# Substitutions in a minibinder against a cupin domain protein

The starting design is a 72-residue helical minibinder, and it has no reliably predicted way of sitting on its target, a cupin domain-containing protein from Sphingomonadaceae. All structures and outcomes here are computed rather than measured, so real binding may differ.

Target sequence: MRIYRHSECDVLAEMTTDGFGFAREIAHEQGINLGVVALGEKSDNPASVMLLQLPPGHVLERHAHNTHRMEVVVKGSVLTPDGQELRSGDVFTSGPGEFYGPLTAGPEGCMSVEIFGDIQGMAPRASADASPEHAAMIASIGKRTLENLPE

Starting binder: MFDFVSLLYALYREGKNATSEESKRLREGVLALFAAVVESDDPEERERLEDAFKALMRRFLRQVQADREAAQ

The two are predicted to dock like this:
């Protein structure tokens, strides 16, 4: 058993599996902190868990993943495009290829946990109507993450 | 020194501000060059492409700023 305490370290940095550094850099430029743990070896295409901290008012643009996912709000809130406010304890899911968002973090920001069914499908995919710039950023995250994961 | 990640995020943030013909042309060039970076499997080629992306991206940002000032 290994314990990470917020009082002693940056937990999201310390928990993150090697290879997610590029994704963390892109997130950091946006004011986002994230940590990602692969639940096994890359060759087994394991499930993964992401802890995600969004600053107040941040908008996560619409995107999809090529695997099942579940997200649990732990602290703060997010607003869905149809006006639903999700708070601590609320859960939402999406299947492979299902676009969701945009999601807007509330006035206190949002901390959430995302669980992905497999690591190869975890990489985000931009919607067909995304700006070319958003699509480019998303593609770079996916490619660099998969290349950098330890075997 | 502007690194690749900072300039990539700048492209994401400033791409919509390409309003003049020259800034639109530079934006198209930046996006095409970035696509080449993403598709490259050769580390040496990728590094050269990233350096070219950085140079063109800086030119794009200067053009966007010049356009913004001309509109005042």

Each candidate is built from, and compared with, the best design so far, called the parent sequence. Substitutions always refer to the binder.

## V5->A and F34->L

Problem: Is the V5->A, F34->L candidate worth synthesizing for tighter binding?

Solution: Yes, predicted binding improves greatly. The binder now settles into a definite pose, with A5 in helix 1 against the target's F22, E25 and I26, and L34 in helix 2 against the target's A136. Both side chains shrink, which may let the helices come closer, though neither change can take the credit alone. This becomes the parent sequence.

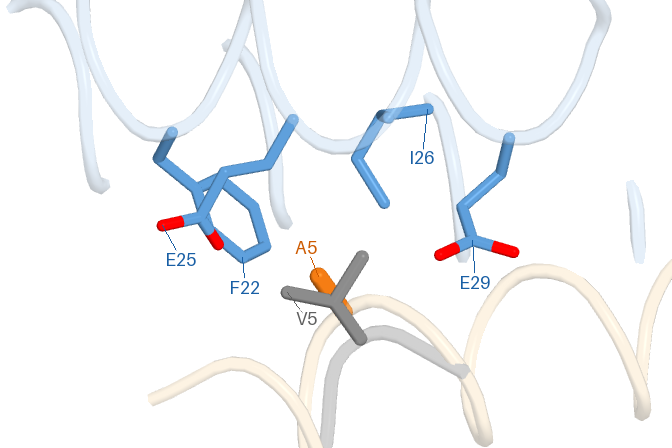
V5->A beside target F22, E25, I26 and E29, with the old side chain gray, the new one orange and target residues blue. Only one of the repeated predictions is pictured each time, with dashes for its possible hydrogen bonds; the text follows the consensus of the predictions, so the two can differ.

## L11->K and V38->A

Problem: After L11->K and V38->A, how well does this binder bind?

Solution: Probably far less well, and the pair is dropped. In the parent sequence, L11 in helix 1 rests on target E133, while V38 in helix 2 covers target A139 and S140 and hydrogen-bonds through its backbone to target K143. The candidate has no dependable pose. Lysine might seem to suit a glutamate neighbor, but both substitutions give up hydrophobic packing.

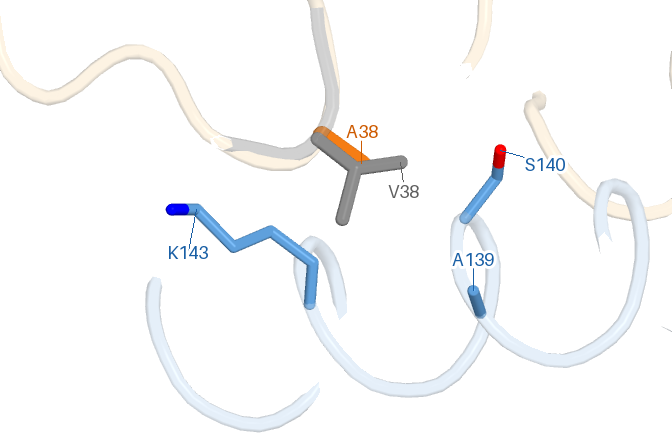
V38->A overlaid on the parent's pose, near target A139, S140 and K143.

## M1->Y and Y9->N

Problem: Does predicted binding rise after M1->Y and Y9->N?

Solution: No, it stays about flat, so the parent sequence stands. The terminal M1 only grazes target E25, whereas Y1 leans on target F22. In helix 1, Y9 lies against target E29 and Q30. N9 keeps the E29 contact and hydrogen-bonds to Q30 and the target's I26 backbone, plausibly making up for the lost ring.

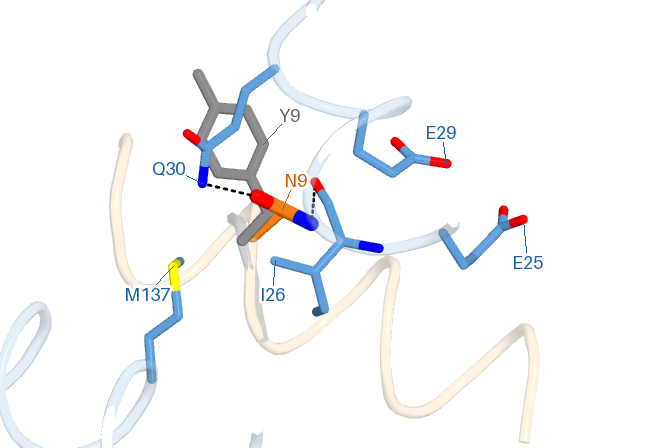
Y9->N among target I26, E29 and Q30.

## Y12->Q and E50->M

Problem: Would you expect Y12->Q and E50->M to help this binder engage the target?

Solution: No, they should hinder it severely, and neither is kept. Y12 in helix 1 hydrogen-bonds to E61 in a target loop and nestles against the target's E61, E133, H134 and M137. E50 in helix 3 forms a salt bridge with target R144. With both the ring and the charge gone, no reliable pose remains, and either loss could be responsible.

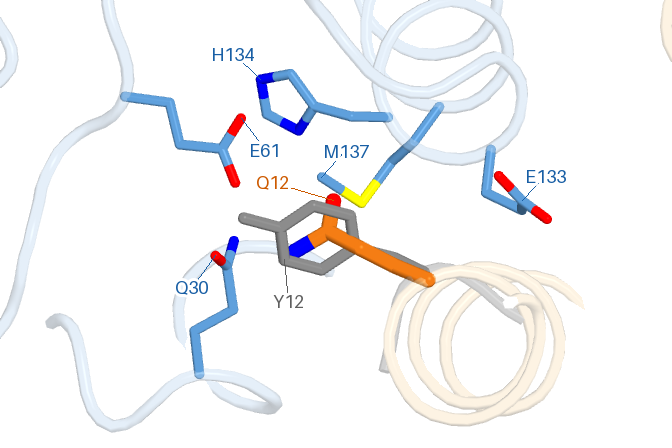
Y12->Q near target E61, E133, H134 and M137.

## E50->D

Problem: Is E50->D expected to increase affinity for the target?

Solution: No, little change is expected, and E50 stays. The shorter aspartate still reaches target R144, so charge seems to matter more than length. Elsewhere, the binder's L8 gains contact with target S140, and its S6 loses a hydrogen bond to target E29.

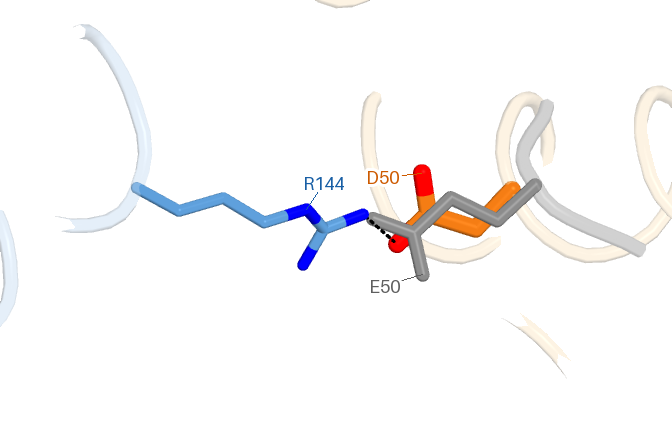
E50->D beside target R144.

## Y9->I and L34->F

Problem: Could Y9->I and L34->F give the binder a tighter hold?

Solution: No, a looser hold is predicted, so both are discarded. I9 adds target I26 and M137 to tyrosine's contacts, and F34 reaches beyond target A136 to S140. The binder's R13 also hydrogen-bonds to the target's E29 backbone and its L31 meets target E133, although the S6 hydrogen bond disappears. These contacts do not explain the decline: touching more residues need not mean fitting better.

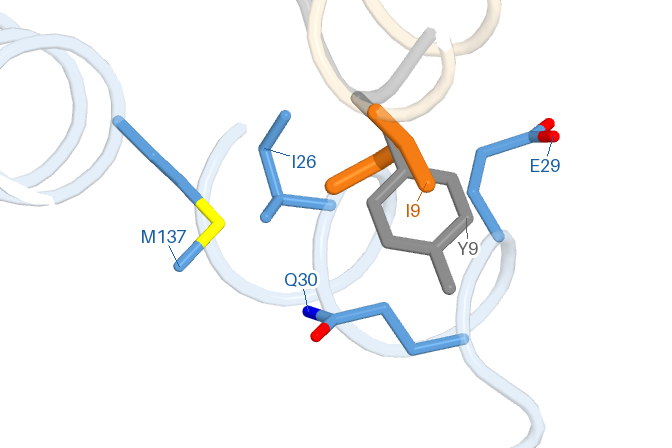
Y9->I among target I26, E29, Q30 and M137.

## V38->L and S40->T

Problem: Is the V38->L, S40->T candidate worth making for tighter binding?

Solution: Likely yes, as predicted binding improves. L38 keeps valine's contacts, including the backbone hydrogen bond, and its longer side chain also lies against target K143. In the loop after helix 2, S40 only brushes that lysine, while T40 hydrogen-bonds to it through the backbone. Either could supply the gain, and both enter the parent sequence.

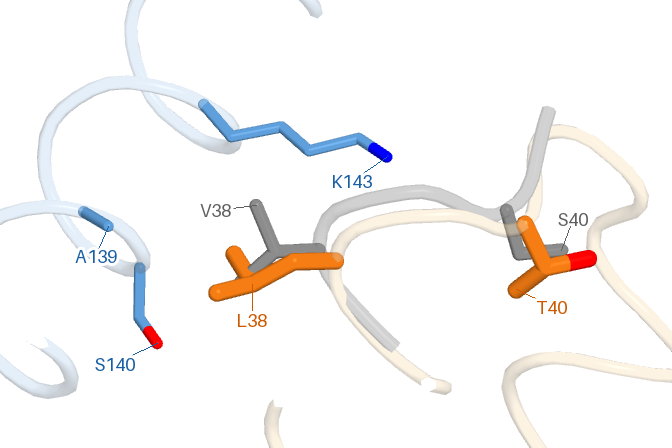
V38->L and S40->T near target A139, S140 and K143.

## F4->L and L8->F

Problem: How well does the binder bind after F4->L and L8->F?

Solution: Probably much less well, so the parent sequence is unchanged. In helix 1, F4 sits against target F22 and R144, and L8 against target F22, I26 and M137. The swap leaves no trustworthy pose. Position 4 may need its ring, position 8 may lack room for one, or both.

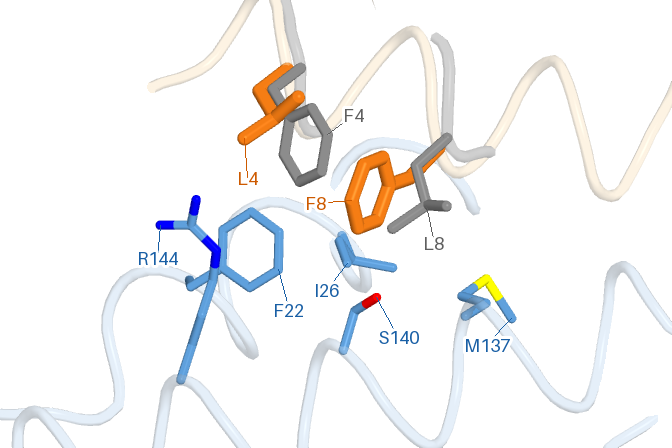
F4->L and L8->F near target F22, I26, M137 and R144.

## F2->Y

Problem: Does binding rise in the model after F2->Y?

Solution: No, it stays roughly level, and F2 is retained. At the start of helix 1, F2 hardly reaches target E25, and Y2 makes no consistent contact. The added hydroxyl apparently has no partner here.

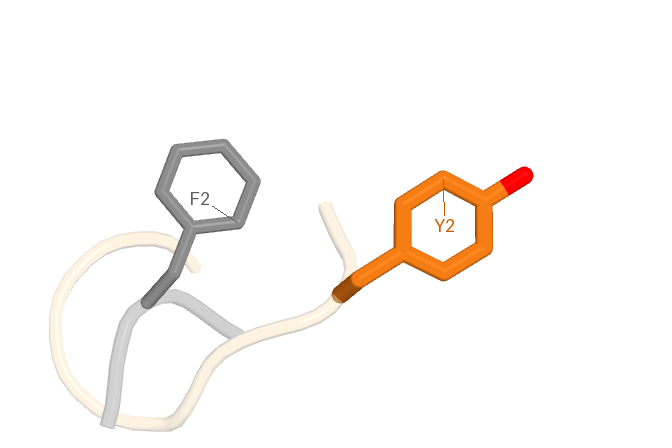
F2->Y with the old binder overlaid on the new pose and no target residue close enough to draw.

## L11->H and E39->W

Problem: Should L11->H and E39->W help the binder engage the target?

Solution: No, predicted engagement is far weaker, and the pair is set aside. L11 lies on target E133, while E39 at the end of helix 2 just skims target K143. The candidate finds no settled pose. Polar histidine may replace leucine poorly, or tryptophan may be too bulky at this edge.

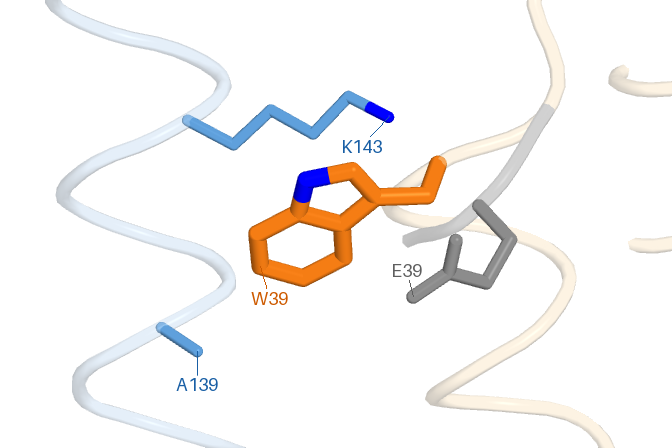
E39->W overlaid on the parent's pose, near target A139 and K143.

## S6->E and L8->W

Problem: Are S6->E and L8->W expected to increase affinity?

Solution: No, a large decrease is expected, and neither carries forward. The pose becomes uncertain. S6 in helix 1 hydrogen-bonds to target E29, so glutamate would bring like charges together. Tryptophan could also overfill the space L8 occupies among target F22, I26 and M137.

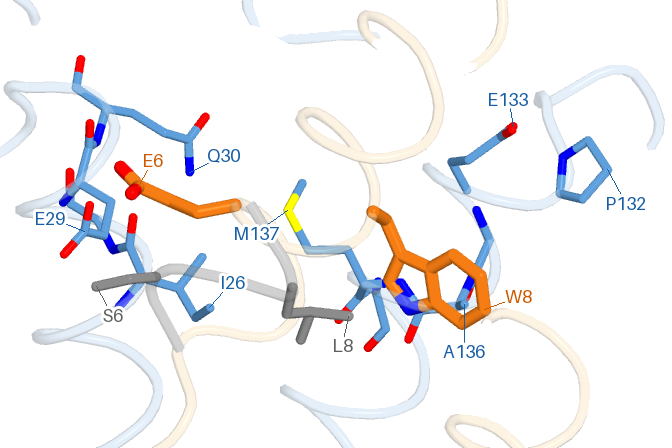
S6->E and L8->W overlaid on the parent's pose, near target I26, E29 and M137.

## L34->F

Problem: Could L34->F alone tighten the binder's hold?

Solution: No, the predicted hold is much looser, so L34 stays. Leucine only lightly touches target A136 in this parent, whereas phenylalanine presses on A136 and S140. Meanwhile, binder L8 loses target F22, and binder L38 no longer rests on target K143. The ring may prop the surfaces apart, which would also fit its earlier result alongside Y9->I.

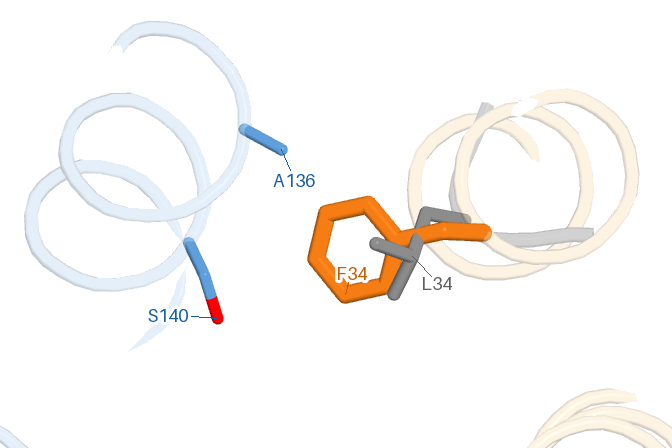
L34->F beside target A136 and S140.

## L31->I and R46->K

Problem: Is the L31->I, R46->K candidate worth synthesizing for a tighter binder?

Solution: No, it probably binds far worse and is not kept. In helix 2, I31 retains leucine's contact with target P132 and adds E133. In helix 3, K46 preserves arginine's salt bridge to target E147 and avoids its closeness to the like-charged target K143. The binder's S6 hydrogen bond is lost, but E50->D loses that without penalty, so the contacts leave this drop unexplained.

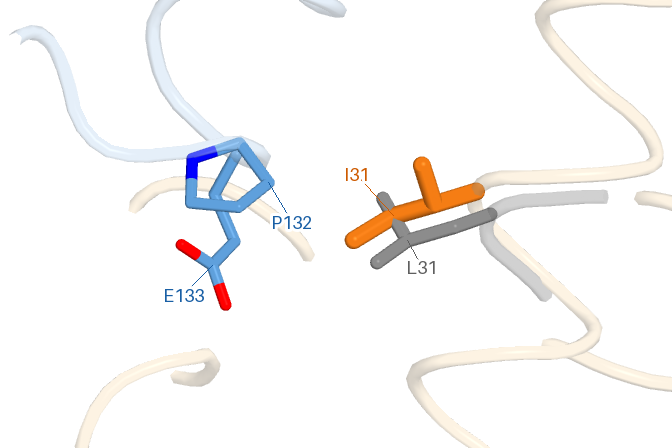
L31->I beside target P132 and E133.

## K16->M

Problem: After K16->M, how well does this binder bind?

Solution: Probably less well, and K16 remains. From the loop after helix 1, lysine makes only glancing contact with target E133, and methionine has no steady partner. Losing a positive charge near that glutamate may be the cost.

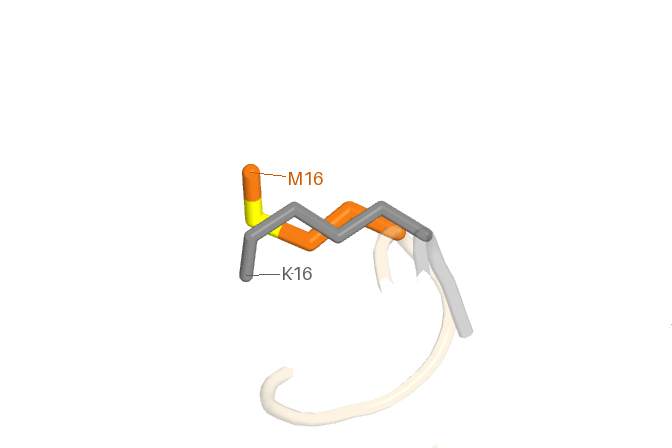
K16->M, with no target residue close enough to draw.

## A5->G and Y9->D

Problem: Does predicted binding rise after A5->G and Y9->D?

Solution: No, it falls steeply, and the parent sequence holds. No clear pose survives. Glycine removes the methyl group that A5 sets against target F22 and I26, and it tends to destabilize helices. Aspartate replaces the ring lying on target E29 and Q30 with a charge that E29 could repel.

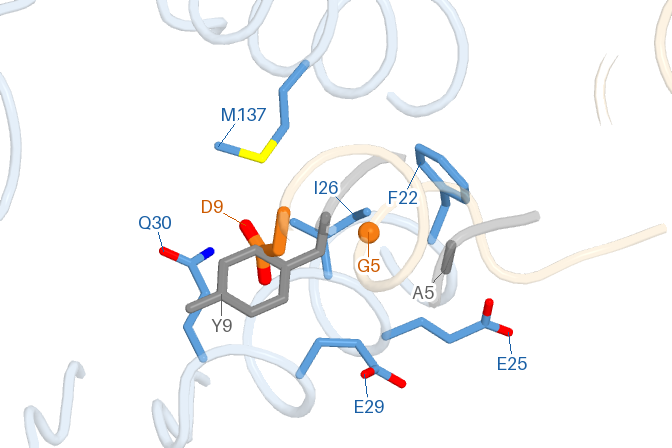
A5->G and Y9->D overlaid on the parent's pose, near target F22, I26, E29 and Q30.

## R27->I

Problem: Would you expect R27->I to help engagement?

Solution: No, it should hinder it badly, so R27 is kept. This helix 2 arginine forms a salt bridge with target E133, which short, uncharged isoleucine cannot do. This single substitution leaves the binder without a reliable pose, suggesting that the charge pair is an anchor.

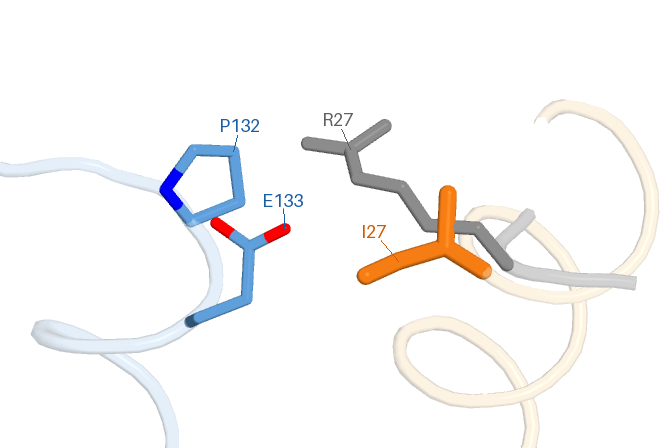
R27->I overlaid on the parent's pose, near target P132 and E133.

## E50->H

Problem: Is E50->H expected to raise affinity?

Solution: No, a decrease is expected, and E50 stays. The salt bridge to target R144 dwindles to a faint touch. Binder S6 also loses its bond to target E29, and binder L38 its contact with target S140. Since aspartate is tolerated here, the missing negative charge is the likely cause.

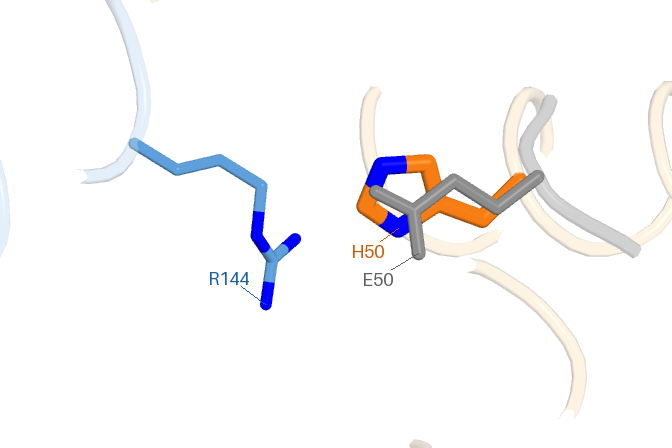
E50->H beside target R144.

## A5->G and L11->I

Problem: Could A5->G and L11->I give a tighter hold?

Solution: No, the modelled hold is far looser, and both are dropped. The binder again lacks a definite pose. Glycine gives up alanine's packing against target F22 and I26, while isoleucine changes the shape facing target E133. Both favor helices less than the residues they replace, but their effects cannot be separated.

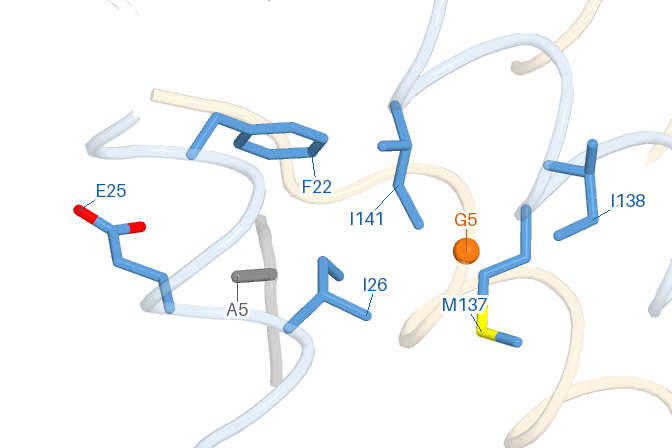
A5->G overlaid on the parent's pose, near target F22, E25 and I26.

## L8->V

Problem: Is the L8->V candidate worth synthesizing for tighter binding?

Solution: Likely yes, as it is predicted to bind better, and it becomes the parent sequence. V8 keeps leucine's contacts with target I26 and M137 but gives up F22. Binder R46 also no longer sits close to the like-charged target K143. A smaller side chain may seat helix 1 more comfortably, consistent with the poor results of candidates carrying rings here.

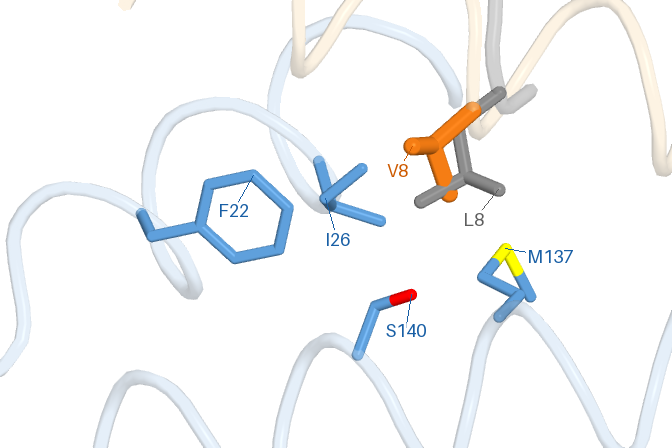
L8->V among target F22, I26, M137 and S140.

## What this target wants from a binder

The best design carries V5->A, L8->V, F34->L, V38->L and S40->T. It has a well-defined modelled interface and is predicted to bind far better than the start.

Final binder: MFDFASLVYALYREGKNATSEESKRLREGVLALLAAVLETDDPEERERLEDAFKALMRRFLRQVQADREAAQ

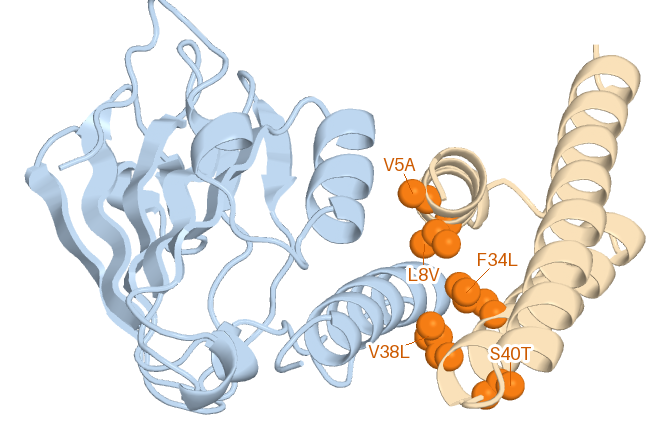
The final complex, with the target pale blue, the binder pale orange and side chains that differ from the start as orange spheres.

In helix 1, the predictions favor compact hydrophobic residues, A5 and V8, against the target patch formed by F22, I26 and M137. Around them, the binder keeps aromatic F4 on target F22 and R144, Y12 reaching target E61, L11 on target E133, and S6 and Y9 beside target E29. These flanking positions change only in pairs, so their individual needs are less certain.

In helix 2, the favored design lays leucines 31, 34 and 38 along the target's P132, A136 and A139 to K143, with T40 just beyond.

The predictions also favor complementary charges: binder R27 for target E133, with K16 nearby, and glutamate or aspartate at binder position 50 for target R144. Binder R46 supplies a further salt bridge to target E147.

The clearest things to avoid are phenylalanine at binder position 34 and loss of charge at 16, 27 or 50. Paired substitutions also argue, less directly, against glycine at 5, aromatic rings at 8, replacing L11, and acidic residues facing target E29.